Reading an antibody interface on mannose-6-phosphate isomerase, one mutant at a time

The target is mannose-6-phosphate isomerase from an unclassified Candidatus Melainabacteria bacterium.

Target sequence: MSKLNELLKLEERPWGGYVILLNEAKYKVKKLIINPKKRFSLQYHNKRNETWTVVKGELKITVDKHEKIYSYGETISVPIGILHRIENIGGDTAEVIEVQTGTYFGEDDIVRLEDDFGRIK

Starting antibody, heavy (H:) and light (L:) variable domains, each numbered sequentially: VH: EVQLQQSGAELVKPGASVKLSCTASGFLIYGHYMHWVKQRPEQGLEWIGRIYPAEGDTKYDPKFQGKATITADTSSNTAYLQLSSLTSEDTAVYYCARPYLMDYWGQGTTLTVSS VL: DIVLTQSQKFMSTSVGDRVSVTCKASQNIDKYLAWYQQKPGQSPKALIYSASSRHSGVPDRFTGSGSGTDFTLTISNVQSEDLAEYFCQQDQSDAFTFGGGTKLEIK

Structure prediction before any mutation:
Amino acid sequence: MSKLNELLKLEERPWGGYVILLNEAKYKVKKLIINPKKRFSLQYHNKRNETWTVVKGELKITVDKHEKIYSYGETISVPIGILHRIENIGGDTAEVIEVQTGTYFGEDDIVRLEDDFGRIK
Amino acid sequence: EVQLQQSGAELVKPGASVKLSCTASGFLIYGHYMHWVKQRPEQGLEWIGRIYPAEGDTKYDPKFQGKATITADTSSNTAYLQLSSLTSEDTAVYYCARPYLMDYWGQGTTLTVSS
Amino acid sequence: DIVLTQSQKFMSTSVGDRVSVTCKASQNIDKYLAWYQQKPGQSPKALIYSASSRHSGVPDRFTGSGSGTDFTLTISNVQSEDLAEYFCQQDQSDAFTFGGGTKLEIK
Repeated sequence: MSKLNELLKLEERPWGGYVILLNEAKYKVKKLIINPKKRFSLQYHNKRNETWTVVKGELKITVDKHEKIYSYGETISVPIGILHRIENIGGDTAEVIEVQTGTYFGEDDIVRLEDDFGRIK
Repeated sequence: EVQLQQSGAELVKPGASVKLSCTASGFLIYGHYMHWVKQRPEQGLEWIGRIYPAEGDTKYDPKFQGKATITADTSSNTAYLQLSSLTSEDTAVYYCARPYLMDYWGQGTTLTVSS
Repeated sequence: DIVLTQSQKFMSTSVGDRVSVTCKASQNIDKYLAWYQQKPGQSPKALIYSASSRHSGVPDRFTGSGSGTDFTLTISNVQSEDLAEYFCQQDQSDAFTFGGGTKLEIK
């Protein structure tokens, strides 16, 4: 499989999914797709920062102790080790561009505290 | 500073059509869902539908299929509600809104349909 | 279609009282219920989203509770400016549905 074909692959998740747009040694870029009334786990990761820009829909976003509704064009940073979650409280799909920076971008760096889908280890 | 300014009151005859407008300031409607709601004293609030202007995507309550057409003009930052084949049942106040993300409702437009 | 029922059309109370406005959904809507206030001559104003989350600027005396099919808006320490009609609204489905409203009068 070419690297381009892998970048276009939709990774399905119970809350929606994501597409990897760029996957480099120093950074990774994803488009997150969050289905109506779904949220991903309340989680943190130890080896990367994330920056989120909302590009479609309205989302309730938790970072640390702060919770706010974000809409088109708004951006928030998620530091290493900080609890975060995105919830789509709307009736339509929502989309977020996520830029990851750090030393490691593997999915096994995710630590989940609350999960609607039973994925807590 | 976010405002939704709606067009003025309309008095129209049965069978006609009308096009109501809702102009946004303080944000661009391009990337936001814009909703329309009908209110009559005896019937309360009824959701008509919404548009996502960036994609032109619309959804309507089934009761308003064929009655209502929602459009948007992103260059004028304006959403529109067109109502066709007007009857006395269309006499109401019509609101545009971004209701459940932020508390932004237009001031309402009174439509009166009378012989 | 999801029907929302507000069984009391009118309620009367006094400044300082505690009142509860109820809303019952015809089917499970999880937490996806909002509350709106409409004062005479004004457009609706959002109070509560997701059953219990207050919108910015809404006084702490407004509290939402419930999930599934039974929901309550509680107004503690009622003030004279709380004279309004209160509507519940669901968005669990693709289309919004509103309750019939409850008019609150202040003595």

Structures and outcomes alike are computed: a prediction model's view of the interface, not a laboratory assay, decides whether a mutant counts as better or worse.

The starting antibody serves as the first reference, the design each mutant is compared with until a better one replaces it. The first mutant carries the swap L:Y49K, in the light-chain framework, and is predicted to weaken binding by a wide margin. In the reference, L:Tyr49 lies against target Ile69. The model gives no trustworthy placement for L:Lys49, so its new contacts are unknown. A likely reason is that a charged chain is a poor replacement for an aromatic ring against a greasy isoleucine. The reference stays unchanged.

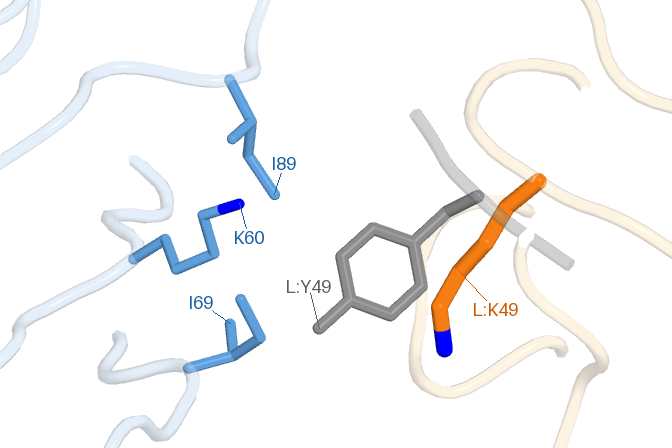
L:Y49K, with the old side chain in gray, the new one in orange and target Lys60, Ile69 and Ile89 in blue. Only one of the repeated predictions is pictured each time, with dashes for its possible hydrogen bonds; the text goes by what most predictions agree on, which may be fewer bonds.

The next mutant has H:G31K, in CDR-H1, and the model makes it far less likely to bind than the reference. H:Gly31 has no side chain and only grazes target Tyr72. Where H:Lys31 would settle is unclear from the prediction. Glycine takes up almost no room, so a long side chain may simply not fit here. The reference is kept.

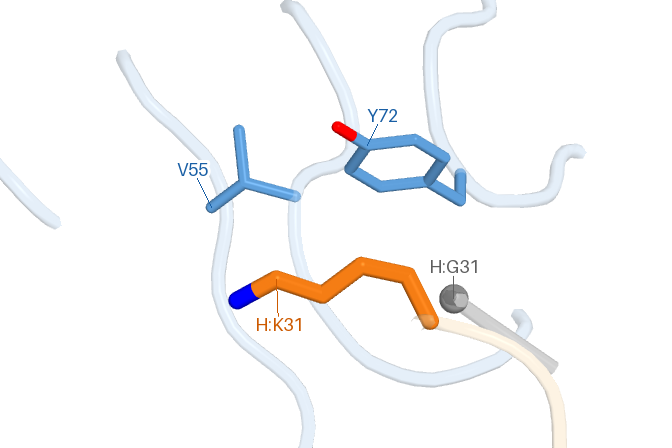
H:G31K beside target Val55 and Tyr72.

Another mutant combines L:Y32R in CDR-L1 with L:Y49E in the framework, and the pair is predicted to be severely damaging. L:Tyr32 rests on target Lys37, and L:Tyr49 on target Ile69. Neither new side chain is placed reliably. L:Arg32 would bring positive charge towards a lysine, which may contribute, but the swaps come together and their shares can't be separated. L:Y49K, harmful by itself in the prediction, does show that position 49 is sensitive. Neither swap is carried forward.

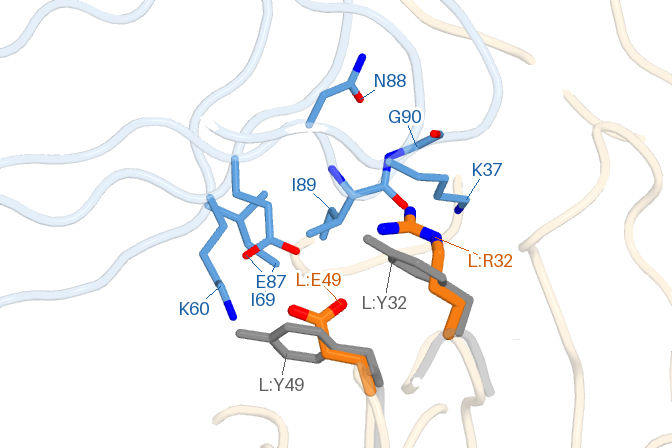
L:Y32R and L:Y49E laid onto the reference's pose, near target Lys37, Lys60, Ile69, Glu87, Asn88, Ile89 and Gly90.

H:K59R in CDR-H2 and H:L101R in CDR-H3 make up the next mutant, which is predicted to be tolerated, level with the reference. H:Lys59 forms a salt bridge with target Asp92, while H:Arg59 keeps no steady contact. H:Leu101 makes only light contact with target Glu58 and Ile69. H:Arg101 does more: it packs on Ile69, hydrogen-bonds to that residue's backbone and forms a salt bridge with target Glu74, though it also comes near the like-charged Lys68. H:Tyr33 gains a hydrogen bond to Asp92. Perhaps the gains and losses cancel; the pair can't show what either swap does alone. The reference stands.

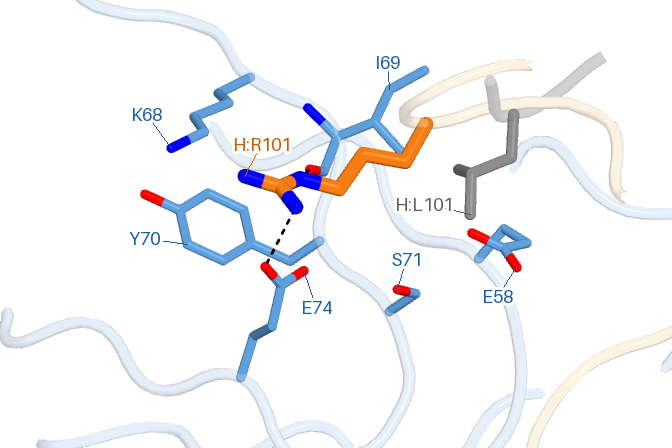
H:L101R near target Glu58, Lys68, Ile69, Tyr70, Ser71 and Glu74.

Next come H:G31R in CDR-H1 and H:K59L in CDR-H2, together in one mutant that falls far behind the reference in the prediction. H:Gly31 barely meets target Tyr72, and H:Lys59 holds its salt bridge with target Asp92. The model settles on no dependable position for H:Arg31 or H:Leu59. Leucine has no charge to offer Asp92, which could hurt. Still, H:G31K alone has a similarly large predicted cost, so H:G31R might account for much of this, and the part played by H:K59L stays open. The reference does not change.

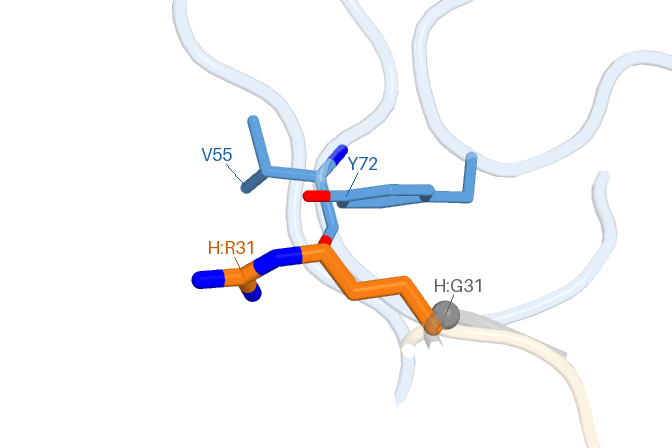
H:G31R laid onto the reference's pose, near target Val55 and Tyr72.

The next mutant makes a single swap, H:Y100F, in CDR-H3. It comes out level with the reference in the prediction. H:Tyr100 packs on target Gly90; H:Phe100 packs on Glu58, Ile69 and Ile89 instead. Phenylalanine is tyrosine without the hydroxyl, so the ring seems to be enough here. With no predicted gain, the swap is not kept.

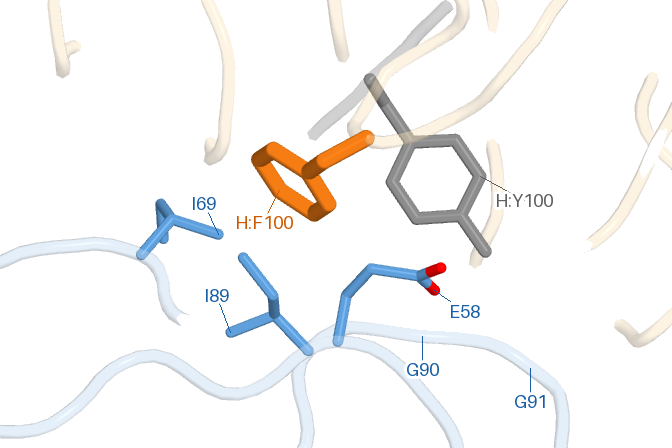
H:Y100F near target Glu58, Ile69, Ile89, Gly90 and Gly91.

L:S53P, in CDR-L2, gives a mutant that is predicted to weaken binding, plainly though not drastically. L:Ser53 has only slight contact with target Lys60, and the new proline can't be placed with confidence. So thin a contact doesn't explain the drop, although losing serine's polar hydroxyl may matter. L:Ser53 remains in the reference.

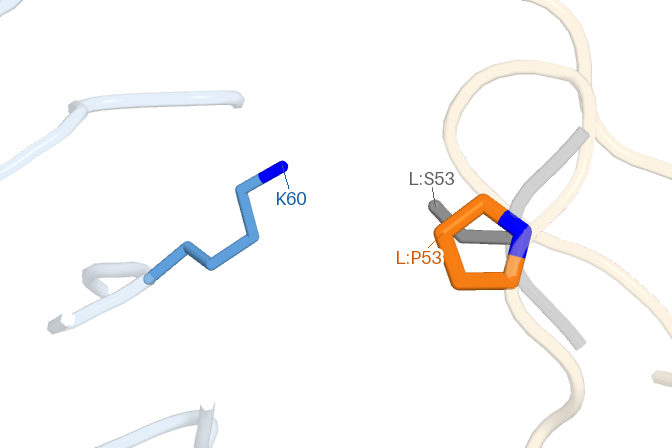
L:S53P beside target Lys60.

With H:Y30F, in CDR-H1, the mutant is again predicted to be tolerated, with binding about as likely as before. H:Tyr30 packs on target Tyr72, and H:Phe30 does the same. The aromatic ring probably supplies what this position needs, with little call for the hydroxyl. The reference keeps its tyrosine.

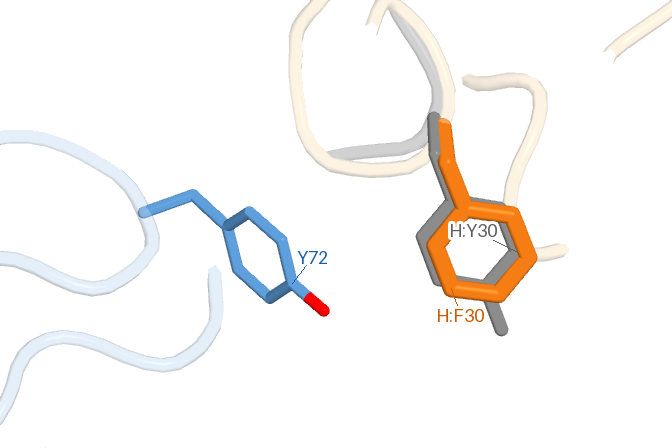
H:Y30F against target Tyr72.

The next mutant joins H:D57E in CDR-H2 to H:Y100F in CDR-H3, and by the model it is neither more nor less likely to bind. H:Asp57 sits uncomfortably near target Asp92, both being negative; H:Glu57 has no steady contact. H:Phe100 loses its steady contacts too, unlike in the mutant that carries H:Y100F alone. The contacts don't explain why the prediction holds level despite that loss. Neither swap moves into the reference.

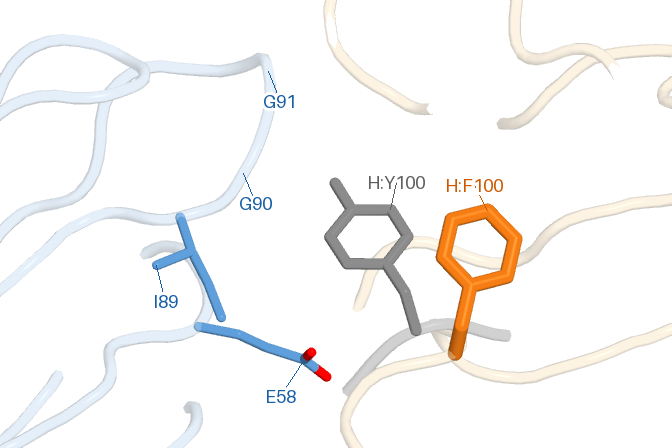
H:Y100F, from the mutant that also carries H:D57E, near target Glu58, Ile89, Gly90 and Gly91.

H:Y52K, in CDR-H2, is the sole swap in the following mutant, and it is predicted to be highly damaging. H:Tyr52 packs on target Lys56. The position of H:Lys52 is uncertain, but a lysine here would probably face another lysine, and like charges repel. The reference retains H:Tyr52.

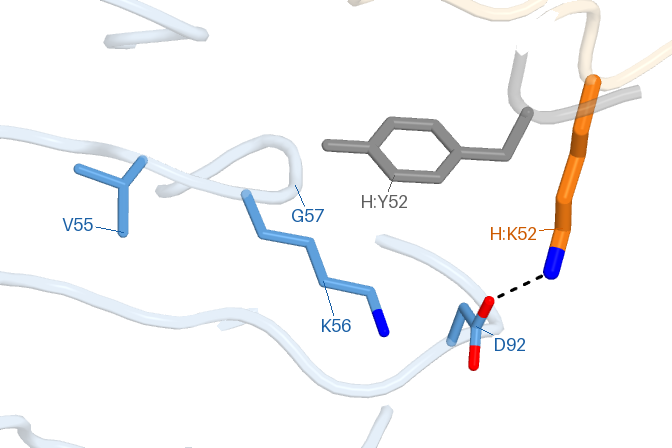
H:Y52K near target Val55, Lys56, Gly57 and Asp92.

The same position changes again in a mutant with H:Y52L in CDR-H2 and L:Y32D in CDR-L1. This pair matches the reference in the prediction. H:Leu52 still packs on target Lys56, as the tyrosine does. L:Asp32 stays against target Lys37 and adds a salt bridge, as opposite charges allow. Elsewhere H:Gly31 and H:Tyr33 pick up contacts with target Gly57, H:Tyr33 also hydrogen-bonds to the backbone of Thr93, and some like-charge crowding disappears. Why these apparent improvements bring no predicted gain is not clear from the contacts. The reference is unaltered.

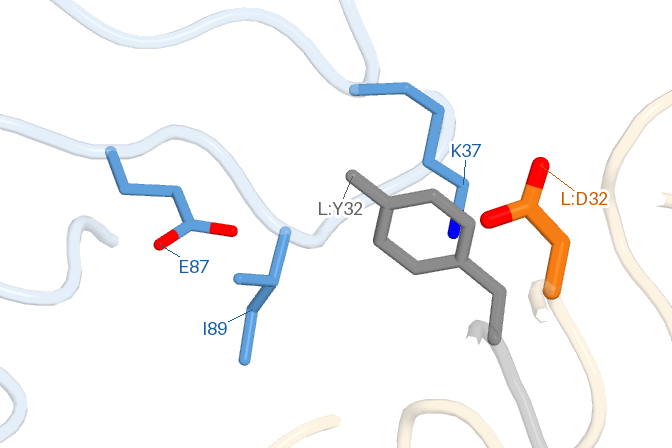
L:Y32D near target Lys37, Glu87 and Ile89.

H:Y33L in CDR-H1 and H:E55F in CDR-H2 form the next mutant, which the model rates far less likely to bind. H:Tyr33 packs on target Asp92, and H:Glu55 forms a salt bridge with target Lys56. Neither replacement has a dependable predicted position. Phenylalanine can't form that salt bridge, which may be part of the trouble, but nothing here separates the two swaps. Both are dropped.

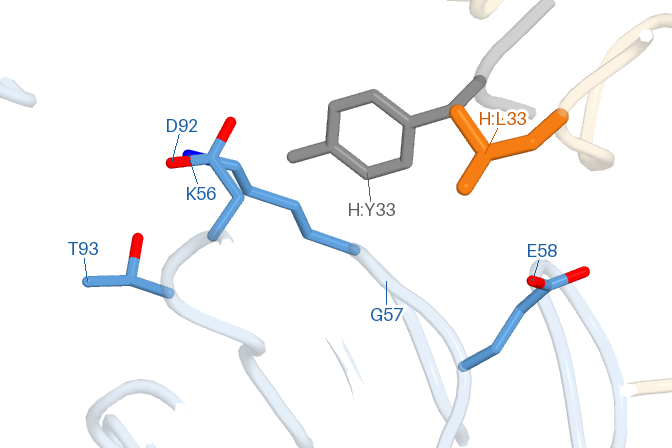
H:Y33L near target Lys56, Gly57, Glu58, Asp92 and Thr93.

L:S53A returns to CDR-L2, and this mutant comes out behind the reference in the prediction, again by a clear but not extreme margin. L:Ser53 only brushes target Lys60, and L:Ala53 has no reliable placement. Alanine is small, so bulk is an unlikely culprit; like proline, it lacks the hydroxyl, which hints that polarity counts here. The serine stays.

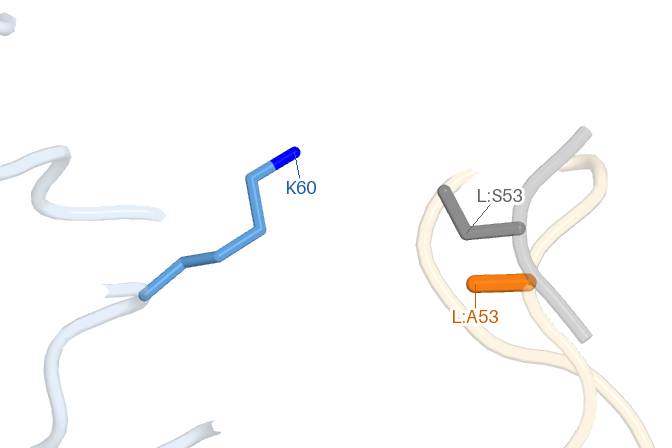
L:S53A beside target Lys60.

H:P99R, in CDR-H3, makes the next mutant, and it is predicted to strengthen binding by a large margin. H:Pro99 has no steady contact with the target. H:Arg99 packs on Glu58, hydrogen-bonds to Ser71 and forms a salt bridge with Glu74. Around it, H:Tyr33 trades packing on Asp92 for a hydrogen bond, and H:Tyr100 packs on Gly91 while its backbone hydrogen-bonds to Glu58. The likely reason is charge: a long, positive side chain now reaches an acidic part of the target. This mutant becomes the reference, so H:Arg99 is carried forward.

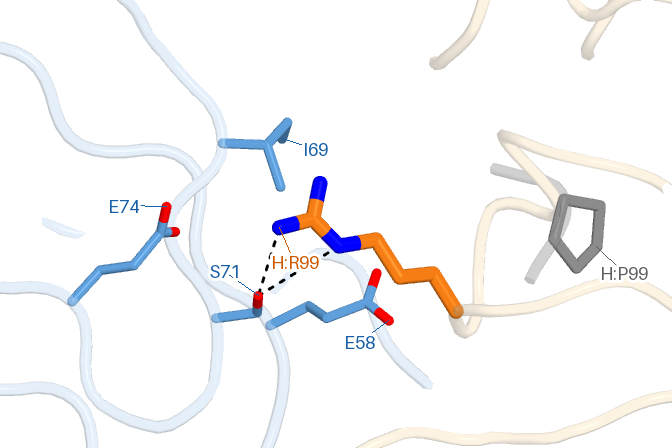
H:P99R, with the old binder laid onto the new pose, near target Glu58, Ile69, Ser71 and Glu74.

On that background, a mutant adds H:H32R in CDR-H1 and L:I29V in CDR-L1, and it comes out clearly ahead in the prediction. H:His32 hydrogen-bonds to target Ser71 and packs on Tyr72; H:Arg32 packs on Ser71 and hydrogen-bonds to the backbone of Tyr72. L:Ile29 has no steady target contact, and neither does L:Val29. Nearby, H:Tyr33 packs on Glu58, H:Arg99 forms a salt bridge with Glu58, and L:Tyr32 hydrogen-bonds to Glu87. Added positive charge near the acidic Glu58 may help, but the swaps are not tested apart. Both enter the reference.

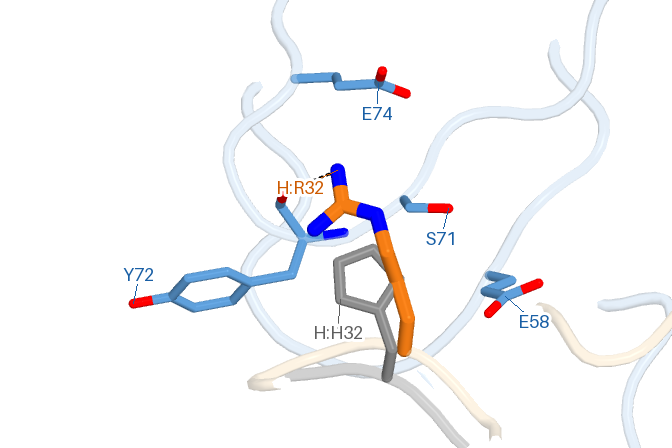
H:H32R near target Glu58, Ser71, Tyr72 and Glu74.

This mutant is the overall best, with H:P99R, H:H32R and L:I29V together. It is predicted to be far better than the starting antibody, though its modelled interface earns only moderate confidence.

Final design: VH: EVQLQQSGAELVKPGASVKLSCTASGFLIYGRYMHWVKQRPEQGLEWIGRIYPAEGDTKYDPKFQGKATITADTSSNTAYLQLSSLTSEDTAVYYCARRYLMDYWGQGTTLTVSS VL: DIVLTQSQKFMSTSVGDRVSVTCKASQNVDKYLAWYQQKPGQSPKALIYSASSRHSGVPDRFTGSGSGTDFTLTISNVQSEDLAEYFCQQDQSDAFTFGGGTKLEIK

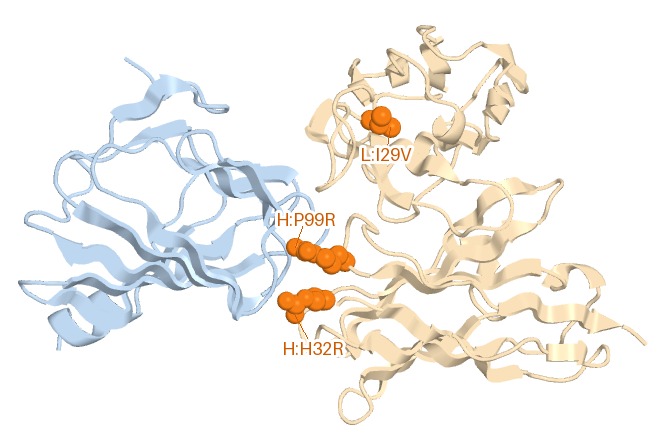
The whole final complex, target in pale blue and binder in pale orange, with the side chains that differ from the start as orange spheres.

What does this target want from a binder? The predictions favor matching its mixed charges. Arginine at H:99 has the clearest support, since it is tested alone; in the final model it contacts Glu58, Ile69 and Ser71. Arginine at H:32 looks favorable beside Ser71 and Tyr72, but only in company with L:I29V. H:Arg50 and H:Lys59 face Asp92, H:Glu55 faces Lys56, L:Asp91 faces Lys37 and L:Lys31 faces Glu87. These opposite-charge pairs are sensible to keep, though no mutant tests any of them alone.

Aromatic side chains suit H:30 and H:100, where phenylalanine is tolerated in the starting background. In the final model, however, the side chain of H:Tyr100 hydrogen-bonds to the backbone of Gly91, so its hydroxyl may matter more there. Tyrosine is the safe choice at L:49 against Ile69, where lysine alone is predicted to be harmful. H:52 wants a side chain that can pack near Lys56: tyrosine serves, and leucine is tolerated alongside L:Y32D.

The predictions advise against lysine at H:52, against long, positive side chains at H:31, where glycine fits, and against replacing L:Ser53 with proline or alanine. At L:32, H:33 and H:55, the harmful swaps come only in pairs, so caution is wiser than a firm rule.